# Supplementary Note: Sequential Substitutions in a Minibinder Against a MmcQ/YjbR Family Protein

The target was a MmcQ/YjbR family DNA-binding protein from Brevundimonas, possibly shown as a single domain. Every structure and every effect on binding described here was computed, not measured in an experiment.

Target sequence: MTKDEVDALIMALPGAEHSTAYGQPCWRIAGKFLTRLRAEDDSLALDVGSIERRDMLVEVDPEVFHITDHYRPYAYALIRIERVDPDWLKAELASRWRKVALAKLRKAHPEMAEAG

The starting design was an 80-residue helical minibinder.

Starting binder sequence: MEGKSLKELIEAFEELQARAGDDEMMREVKALLRGRFEQILAEGERRGRSEEEVRKKLRRKYRVFQRLVKRHEEEQRRKQ

This is the structural model for those sequences.
């Protein structure tokens, strides 16, 4: 996927906004951090729920998923946008949205909140 | 696995798919690896790849699948 395609995919989420975190560009969901694109390797830094799942993803598909030592203690995967399956990323972002979005936002978008 | 034909590799993959457990983690492993297996086959046909090149890629993914299944089964036994 290109950077513009990734941006369009994220910005389709309810409450999505361009923002900054520690002076770096990121995306938020109604003020809550969602993800950011790393300039170093064009990878999304995304919470995938558990370190166990992160390790499985890296092992199954190391051309797509990776980490650096900094991320080892966290449930984050680095996802190379040029390699990732768009359908997988769309579903993963929707799943992450359901965990990040506050109850008021989820109630306003029941189809999105229940699609998981 | 090095001596297996393309057909035999596909059969081994399906056998492992059927034998492996069905908890949430294993279902995701199965789905991701099935997708990769199918992608390798489709790209090989579309791009006219040699059978040996396709077999090599499939063997690599099959070994990853075996390793993940074995590790997961060992972890489940320790938790019991």
């Amino acid at each position: 996927m290109t950077k513009d395609e990734v941006d369009a995919l994220i910005m389709a989420l309810p409450g999505a906004e361009h923002s900054t975190a520690y002076g770096q560009p990121c995306w938020r969901i109604a003020g809550k951090f969602l993800t950011r694109l790393r300039a170093e390797d064009d990878s999304l830094a995304l919470d995938v729920g558990s370190i166990e799942r992160r390790d499985m993803l890296v092992e199954v598909d190391p051309e797509v998923f990776h980490i650096t030592d900094h991320y080892r203690p966290y449930a984050y995967a680095l996802i190379r946008i040029e390699r990732v399956d768009p359908d997988w990323l769309k579903a993963e972002l929707a799943s992450r949205w359901r965990k990040v979005a506050l109850a008021k936002l989820r109630k306003a978008h029941p189809e999105m909140a229940e699609a998981g | 696995m090095e001596g297996k034909s393309l057909k035999e590799l596909i059969e081994a993959f399906e056998e492992l798919q059927a034998r492996a457990g069905d908890d949430e983690m294993m279902r995701e492993v199965k789905a991701l690896l099935r997708g990769r297996f199918e992608q390798i086959l489709a790209e090989g046909e579309r791009r006219g790849r040699s059978e040996e090149e396709v077999r090599k890629k499939l063997r690599r993914k099959y070994r990853v699948f075996q390793r993940l299944v074995k590790r997961h089964e060992e972890e489940q036994r320790r938790k019991q």

In the starting model, binder helices 2 and 3 lay against a target helix containing E52, R53, M56, E59 and V60, and against D61 in the loop that follows. On helix 2, M25, E28, V29, L32 and L33 packed along this surface; E28 also formed a salt bridge with the target's R53, and R36 formed one with the target's D61. On helix 3, the K61 side chain hydrogen-bonded to the backbone of the target's V60, V64 and L68 packed on the target's E59, and R67 and R71 formed salt bridges with that same glutamate.

Each trial altered the running best. Substitutions were carried forward only when the new design was predicted to be better; otherwise all of them were dropped.

## 1. Trial 1: M25F and K61Y

The first trial combined M25F on helix 2 with K61Y on helix 3. The pair was expected to enhance affinity greatly, and both were carried forward. F25 kept M25's packing on the target's E52, R53 and M56, while Y61 gave up the hydrogen bond to V60's backbone and only grazed that residue. The aromatic ring may suit the surface around M56, but the two effects were not separated.

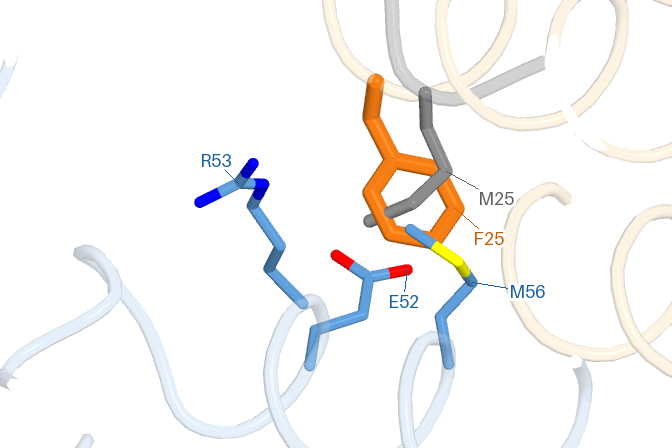
Close-up of M25F beside the target's E52, R53 and M56, with the old side chain in gray, the new one in orange and the target in blue. Only one of the repeated predictions is pictured each time, with dashes for its possible hydrogen bonds; the text follows the consensus of the predictions, so the two can differ.

## 2. Trial 2: R36G, R60K, R71E and E75D

This trial joined R36G on helix 2 to R60K, R71E and E75D on helix 3. The design was predicted to be a far weaker binder. R36 and R71 had formed salt bridges with the target's D61 and E59, whereas R60 and E75 had made only slight contact. The variant's placement was too uncertain to read new contacts. Losing one positive charge and reversing another opposite acidic residues is a likely cause.

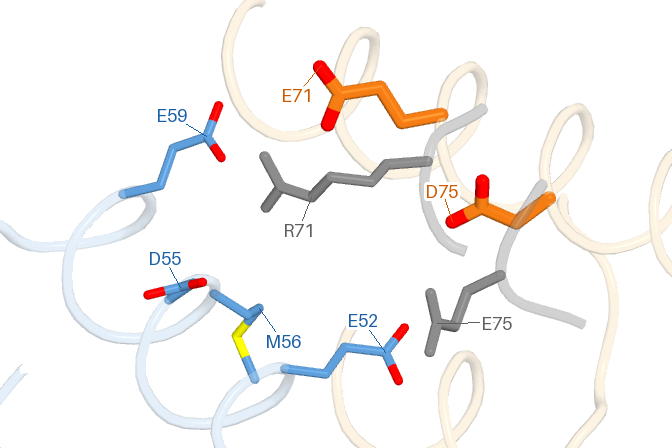
Close-up of R71E and E75D with the target's E52, D55, M56 and E59.

## 3. Trial 3: E28F and L33I

Two helix 2 positions changed together: E28F and L33I. Predicted binding was far weaker. E28 had packed on the target's R53 and M56 and paired with R53's charge; L33 had packed on V60. The model gave no dependable placement for the variant, but phenylalanine cannot replace the salt bridge to R53, which probably contributed.

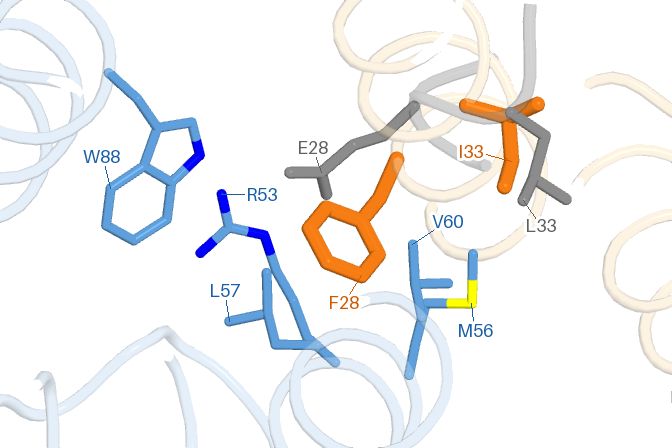
Close-up of E28F and L33I with the target's R53, M56, L57, V60 and W88.

## 4. Trial 4: R36P and R71Y

Here R36P on helix 2 was paired with R71Y on helix 3. The combination was predicted to be severely damaging. P36 had no lasting contact with the target, and Y71 only brushed E52, so the salt bridges to D61 and E59 were both gone. The loss of two positive charges facing acidic residues plausibly explains much of the drop.

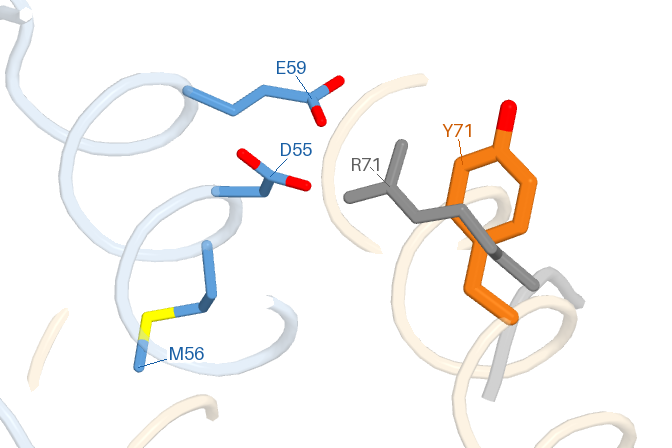
Close-up of R71Y with the target's D55, M56 and E59.

## 5. Trial 5: L32I and R71H

L32I on helix 2 was tested alongside R71H on helix 3. The variant ranked lower in predicted binding, by a plain margin. I32 still packed on the target's M56 and added V60, but neighboring L33 lost its own packing on V60. H71 packed on E52 instead of forming the salt bridge with E59. That lost charge pairing may have outweighed the contacts gained.

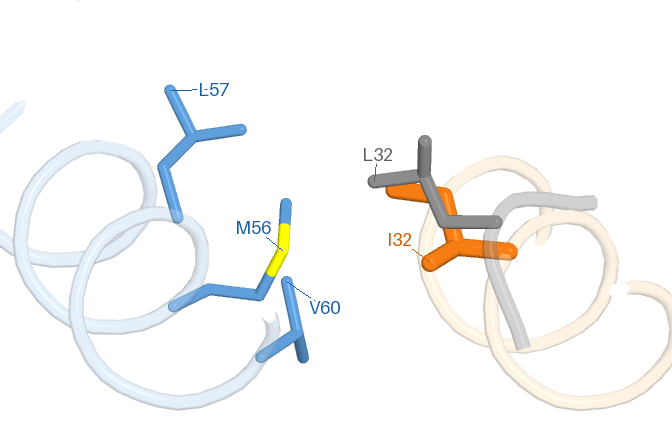
Close-up of L32I with the target's M56, L57 and V60.

## 6. Trial 6: F25R and R71E

This trial placed F25R on helix 2 and R71E on helix 3. It was expected to reduce affinity greatly. F25 had packed on the target's E52, R53 and M56, and R71 had paired with E59. No reliable arrangement emerged for the variant, though a glutamate at position 71 would be expected to repel E59.

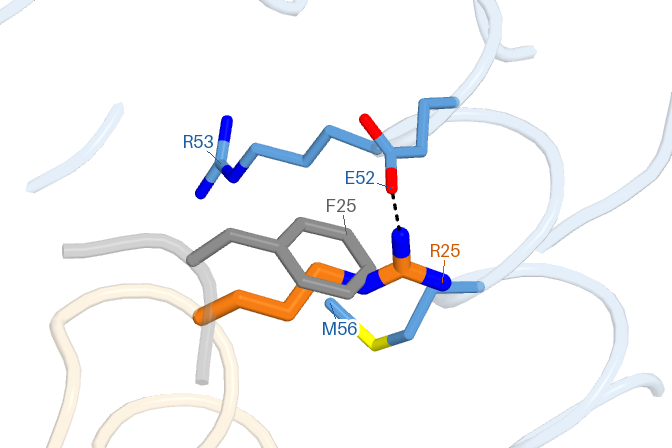
Close-up of F25R with the target's E52, R53 and M56.

## 7. Trial 7: F25N, L33I, R60M and E75D

Four substitutions were made: F25N and L33I on helix 2, R60M and E75D on helix 3. The result was predicted to be a far weaker binder. F25 and L33 had supplied packing on the M56 and V60 regions, while R60 and E75 had been marginal. The variant's pose could not be trusted. Asparagine's smaller, polar side chain is a poor stand-in for phenylalanine near M56, a plausible part of the loss.

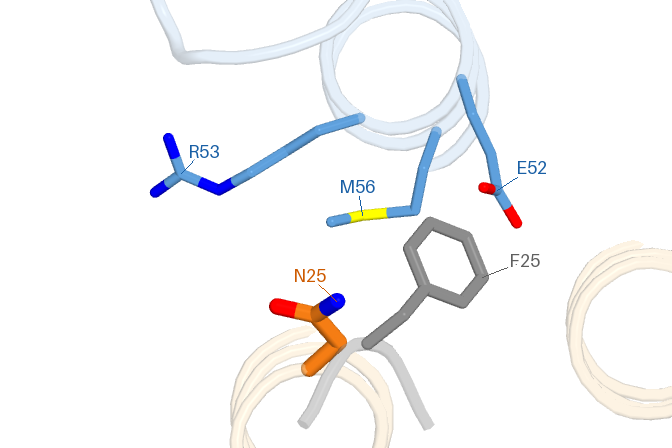
Close-up of F25N with the target's E52, R53 and M56.

## 8. Trial 8: L32R and R36E

Both substitutions, L32R and R36E, fell on helix 2. Together they were predicted to be damaging, though less so than the worst combinations. R32 still packed on the target's M56 and reached L57. E36, however, sat near D61, where R36 had formed a salt bridge; repulsion between these like charges probably hurt.

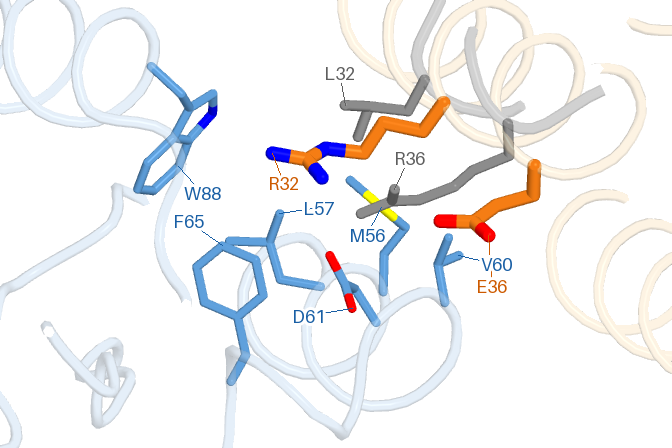
Close-up of L32R and R36E with the target's M56, L57, V60, D61, F65 and W88.

## 9. Trial 9: E28Q, R60Q, R67M and L68K

E28Q on helix 2 was combined with R60Q, R67M and L68K on helix 3. Predicted binding was far weaker, and the binder adopted a different pose. Q28 had no stable target contact. Q60 hydrogen-bonded to the target's R53, M67 packed on F65, D85 and W88, and K68 formed a salt bridge with D61. The original pairings of E28 with R53 and R67 with E59 were gone, and the new contacts apparently did not compensate.

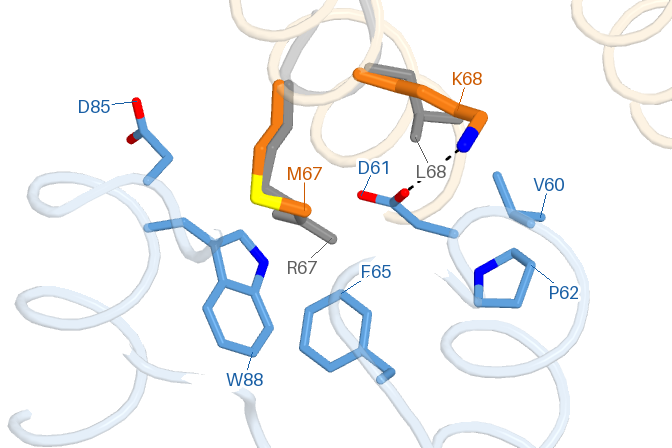
Close-up of R67M and L68K with the target's V60, D61, P62, F65, D85 and W88, the old binder laid onto the new pose.

## 10. Trial 10: V29S, L32H, R71F and H72N

V29S and L32H on helix 2 were joined by R71F and H72N on helix 3. This set was predicted to be strongly damaging. V29 and L32 had packed on the target's M56, R71 had paired with E59, and H72 had hydrogen-bonded to E52. The variant gave no interpretable interface, but more polar side chains at 29 and 32 likely suited M56 less well.

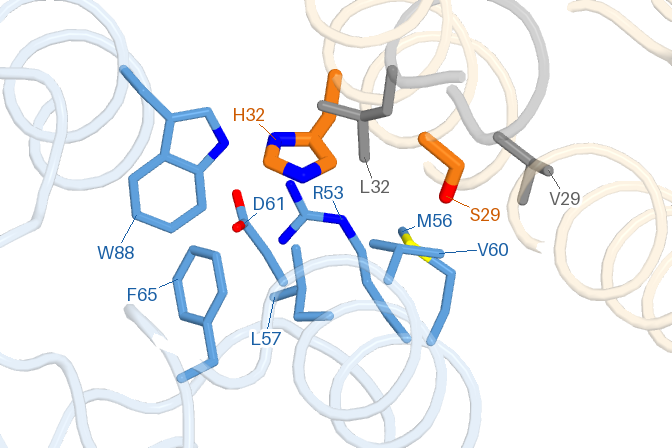
Close-up of V29S and L32H with the target's R53, M56, L57, V60, D61, F65 and W88.

## 11. Trial 11: L9I and R36K

L9I on helix 1 was tried with R36K on helix 2. The design was expected to be a stronger binder by a plain margin, and both substitutions joined the running best. Position 9 had no steady target contact before or after. K36 preserved the salt bridge with the target's D61 and also packed on V60. Keeping the positive charge fits this result, but the contacts do not show how much either substitution contributed.

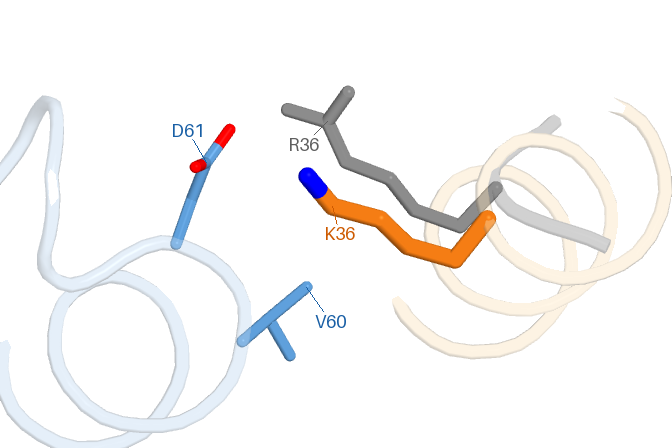
Close-up of R36K with the target's V60 and D61.

## 12. Trial 12: E24P and L33S

Two helix 2 substitutions followed: E24P and L33S. The variant ranked lower in predicted binding. Position 24 had no steady target contact in either model, while S33 merely grazed V60, where L33 had packed. H72 also lost its packing on E52. Gains elsewhere, including a salt bridge from K36 to the target's E63, did not rescue the design. Serine's smaller, polar side chain probably filled the space beside V60 poorly.

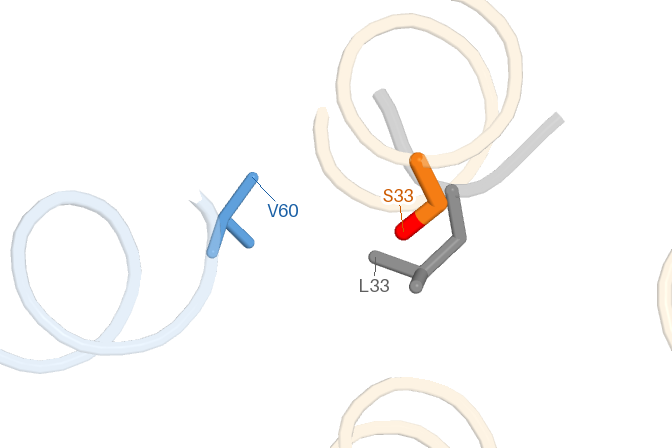
Close-up of L33S with the target's V60.

## 13. Trial 13: F25K, L32Y, K36H and Y61V

This trial combined F25K, L32Y and K36H on helix 2 with Y61V on helix 3. It was predicted to be a far weaker binder. K25 formed a salt bridge with the target's E52, and Y32 packed on V60, D61, F65 and W88 while hydrogen-bonding to D61. Yet H36 lost the salt bridge with D61, V61 had no steady contact, and both L68 and H72 lost interactions. Losing the nonpolar ring at 25 may have cost more than the new charge pair returned.

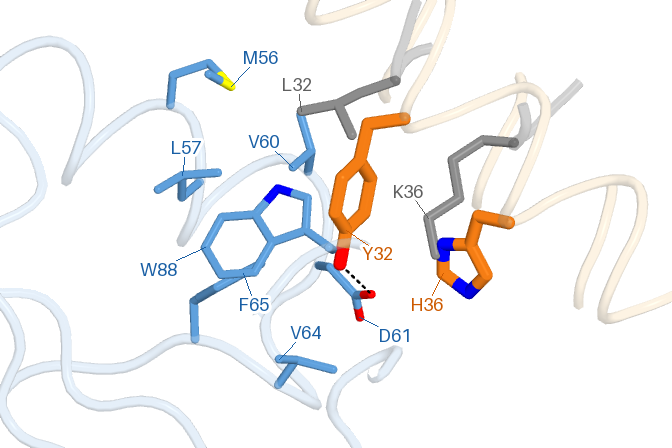
Close-up of L32Y and K36H with the target's M56, L57, V60, D61, V64, F65 and W88.

## 14. Trial 14: F25Y, V29S, L32T and L33V

Four helix 2 positions changed at once: F25Y, V29S, L32T and L33V. Affinity was expected to fall greatly. All four residues had packed on the target, chiefly around M56 and V60, and the variant had no trustworthy pose. The set made this nonpolar face smaller or more polar, a likely weakness, but no single substitution can be blamed.

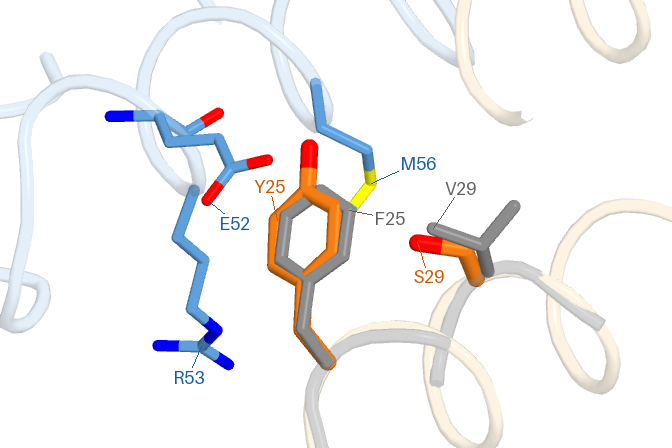
Close-up of F25Y and V29S with the target's E52, R53 and M56, the variant laid onto the earlier design's pose.

## 15. Trial 15: V29L, L41I, E45K and Y61K

V29L, L41I and E45K on helix 2 were combined with Y61K on helix 3. The set was predicted to be advantageous by a plain margin, and all four were carried forward. L29 kept V29's packing on the target's M56, and K61 restored the hydrogen bond to V60's backbone. Positions 41 and 45 had no steady target contact. L68 gained packing on E59, while F25 lost its packing on R53. Leucine's larger nonpolar side chain may suit M56, but its share remains unresolved.

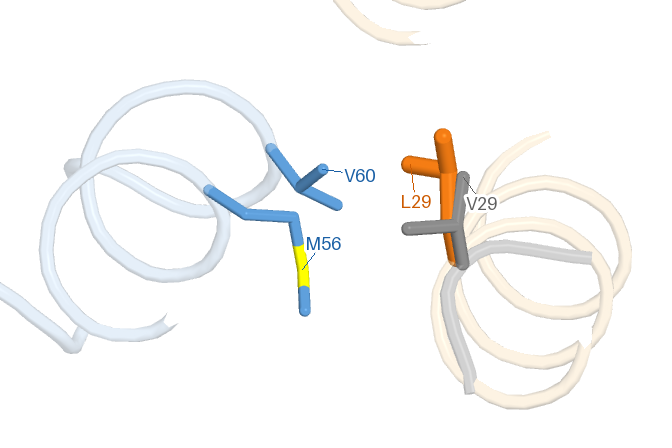
Close-up of V29L with the target's M56 and V60.

## 16. Trial 16: R71K and H72N

Two neighbors on helix 3 were replaced: R71K and H72N. The change was predicted to be severely damaging. K71 did not hold the salt bridge that R71 had formed with the target's E59, and N72 barely met E52, where H72 had packed and hydrogen-bonded. E75 also came near E52, a like charge. Retaining a positive charge at 71 was apparently insufficient without the contact itself.

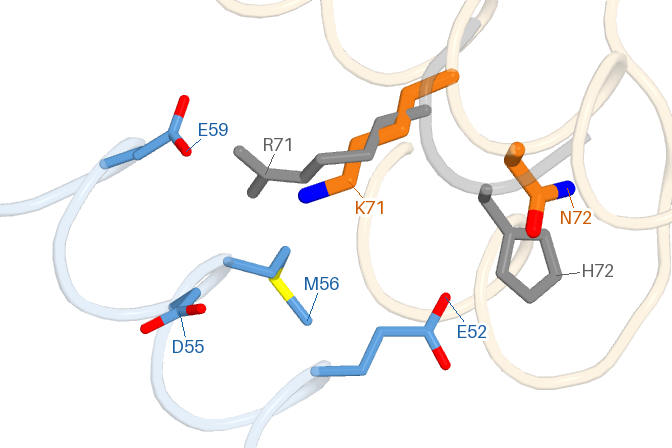
Close-up of R71K and H72N with the target's E52, D55, M56 and E59.

## 17. Trial 17: F25I, L29A, L33R and E75Q

F25I, L29A and L33R on helix 2 were tested with E75Q on helix 3. Predicted binding was far weaker. I25 and A29 still packed on the target's M56, R33 packed on V60 and hydrogen-bonded to its backbone, and K79 gained a salt bridge with E52. Against this, K61 lost its hydrogen bond to V60's backbone. The smaller nonpolar side chain at 29 may have weakened packing, but the contacts do not fully explain so large a drop.

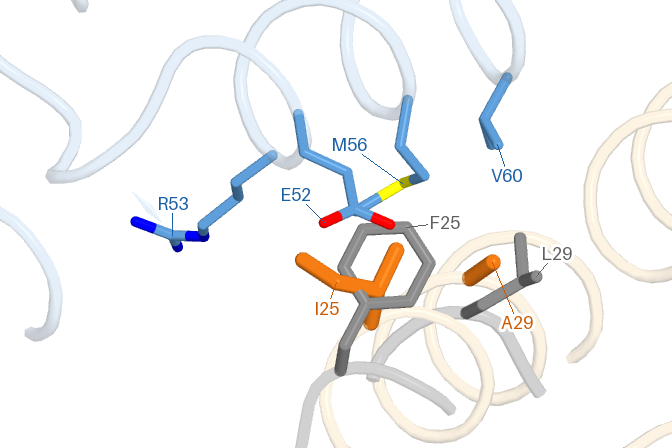
Close-up of F25I and L29A with the target's E52, R53, M56 and V60.

## 18. Trial 18: E28H and K61Q

E28H on helix 2 was paired with K61Q on helix 3. The variant was expected to be a far weaker binder. H28 hydrogen-bonded to the target's R53 but lost the salt bridge and the packing on M56. Q61 retained the hydrogen bond to V60's backbone, and L32 moved from M56 toward L57 and V60. Histidine lacks glutamate's negative charge, a probable disadvantage opposite R53.

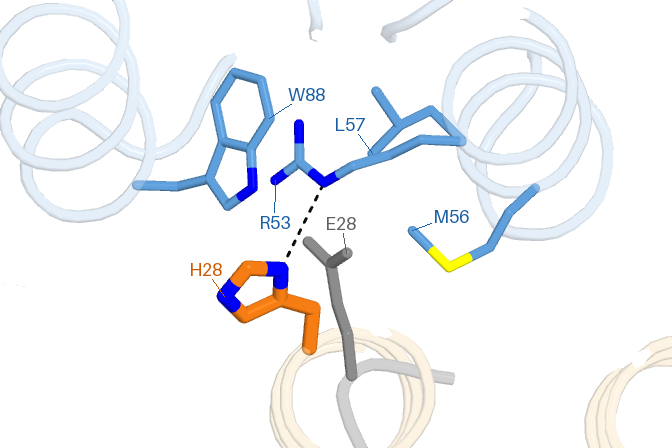
Close-up of E28H with the target's R53, M56, L57 and W88.

## 19. Trial 19: K61Y and L68N

The last trial joined K61Y and L68N, both on helix 3. Together they were predicted to be damaging by a plain margin. Y61 packed on the target's V60 but lost the hydrogen bond to its backbone. N68 kept packing on M56 and hydrogen-bonded to E59, but no longer packed on that glutamate. Asparagine's smaller, polar side chain may be less suitable beside M56, though the two substitutions were not separated.

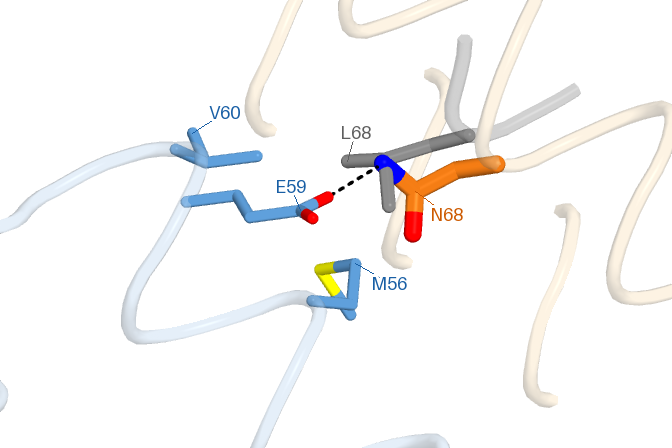
Close-up of L68N with the target's M56, E59 and V60.

## Final design

The design from trial 15 remained the overall best and was predicted to bind far more strongly than the start. It carried L9I, M25F, V29L, R36K, L41I and E45K, with lysine back at position 61.

Final binder sequence: MEGKSLKEIIEAFEELQARAGDDEFMRELKALLRGKFEQIIAEGKRRGRSEEEVRKKLRRKYRVFQRLVKRHEEEQRRKQ

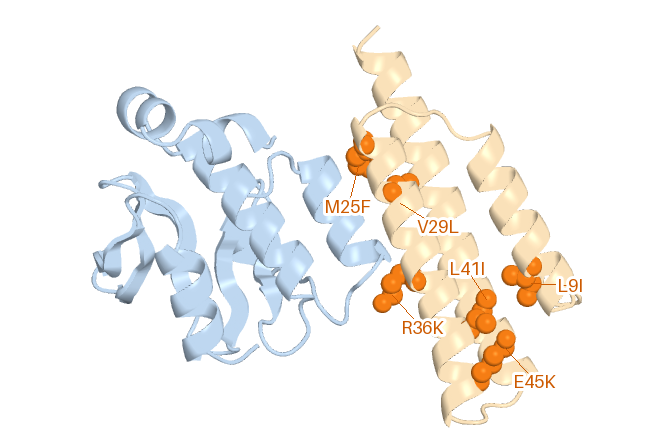
The whole final complex, with the target in pale blue, the binder in pale orange and the side chains that differ from the start as orange spheres.

## What this target wants from a binder

The predictions favor a nonpolar strip on helix 2 facing the target's M56 and V60. Phenylalanine at 25 and leucine at 29 both arrived in improved designs, and leucine stayed at 32 and 33. Polar, charged or smaller replacements along this strip appeared only in weaker designs. So did tyrosine at 25 and isoleucine at 32 or 33, always with other substitutions.

Charge should complement the target around that strip. The predictions favor glutamate at 28 opposite R53, a positive side chain at 36 opposite D61, and arginine at 71 opposite E59. Lysine served at 36 but was part of a much weaker design at 71. Arginine at 67, also paired with E59, was replaced only once, in a group that shifted the pose.

On helix 3, leucine at 68 and histidine at 72 are also favored, on thinner evidence. Position 61 is less settled: tyrosine entered with one improvement, lysine returned with another, and restoring tyrosine accompanied a decline.

The clearest things to avoid are acidic side chains facing D61 or E59, loss of the negative charge opposite R53, and polar replacements in the strip over M56 and V60. Because every trial combined substitutions, these are patterns across groups, not isolated effects. New contacts alone were no guarantee either: several much weaker designs gained hydrogen bonds or salt bridges while losing established ones.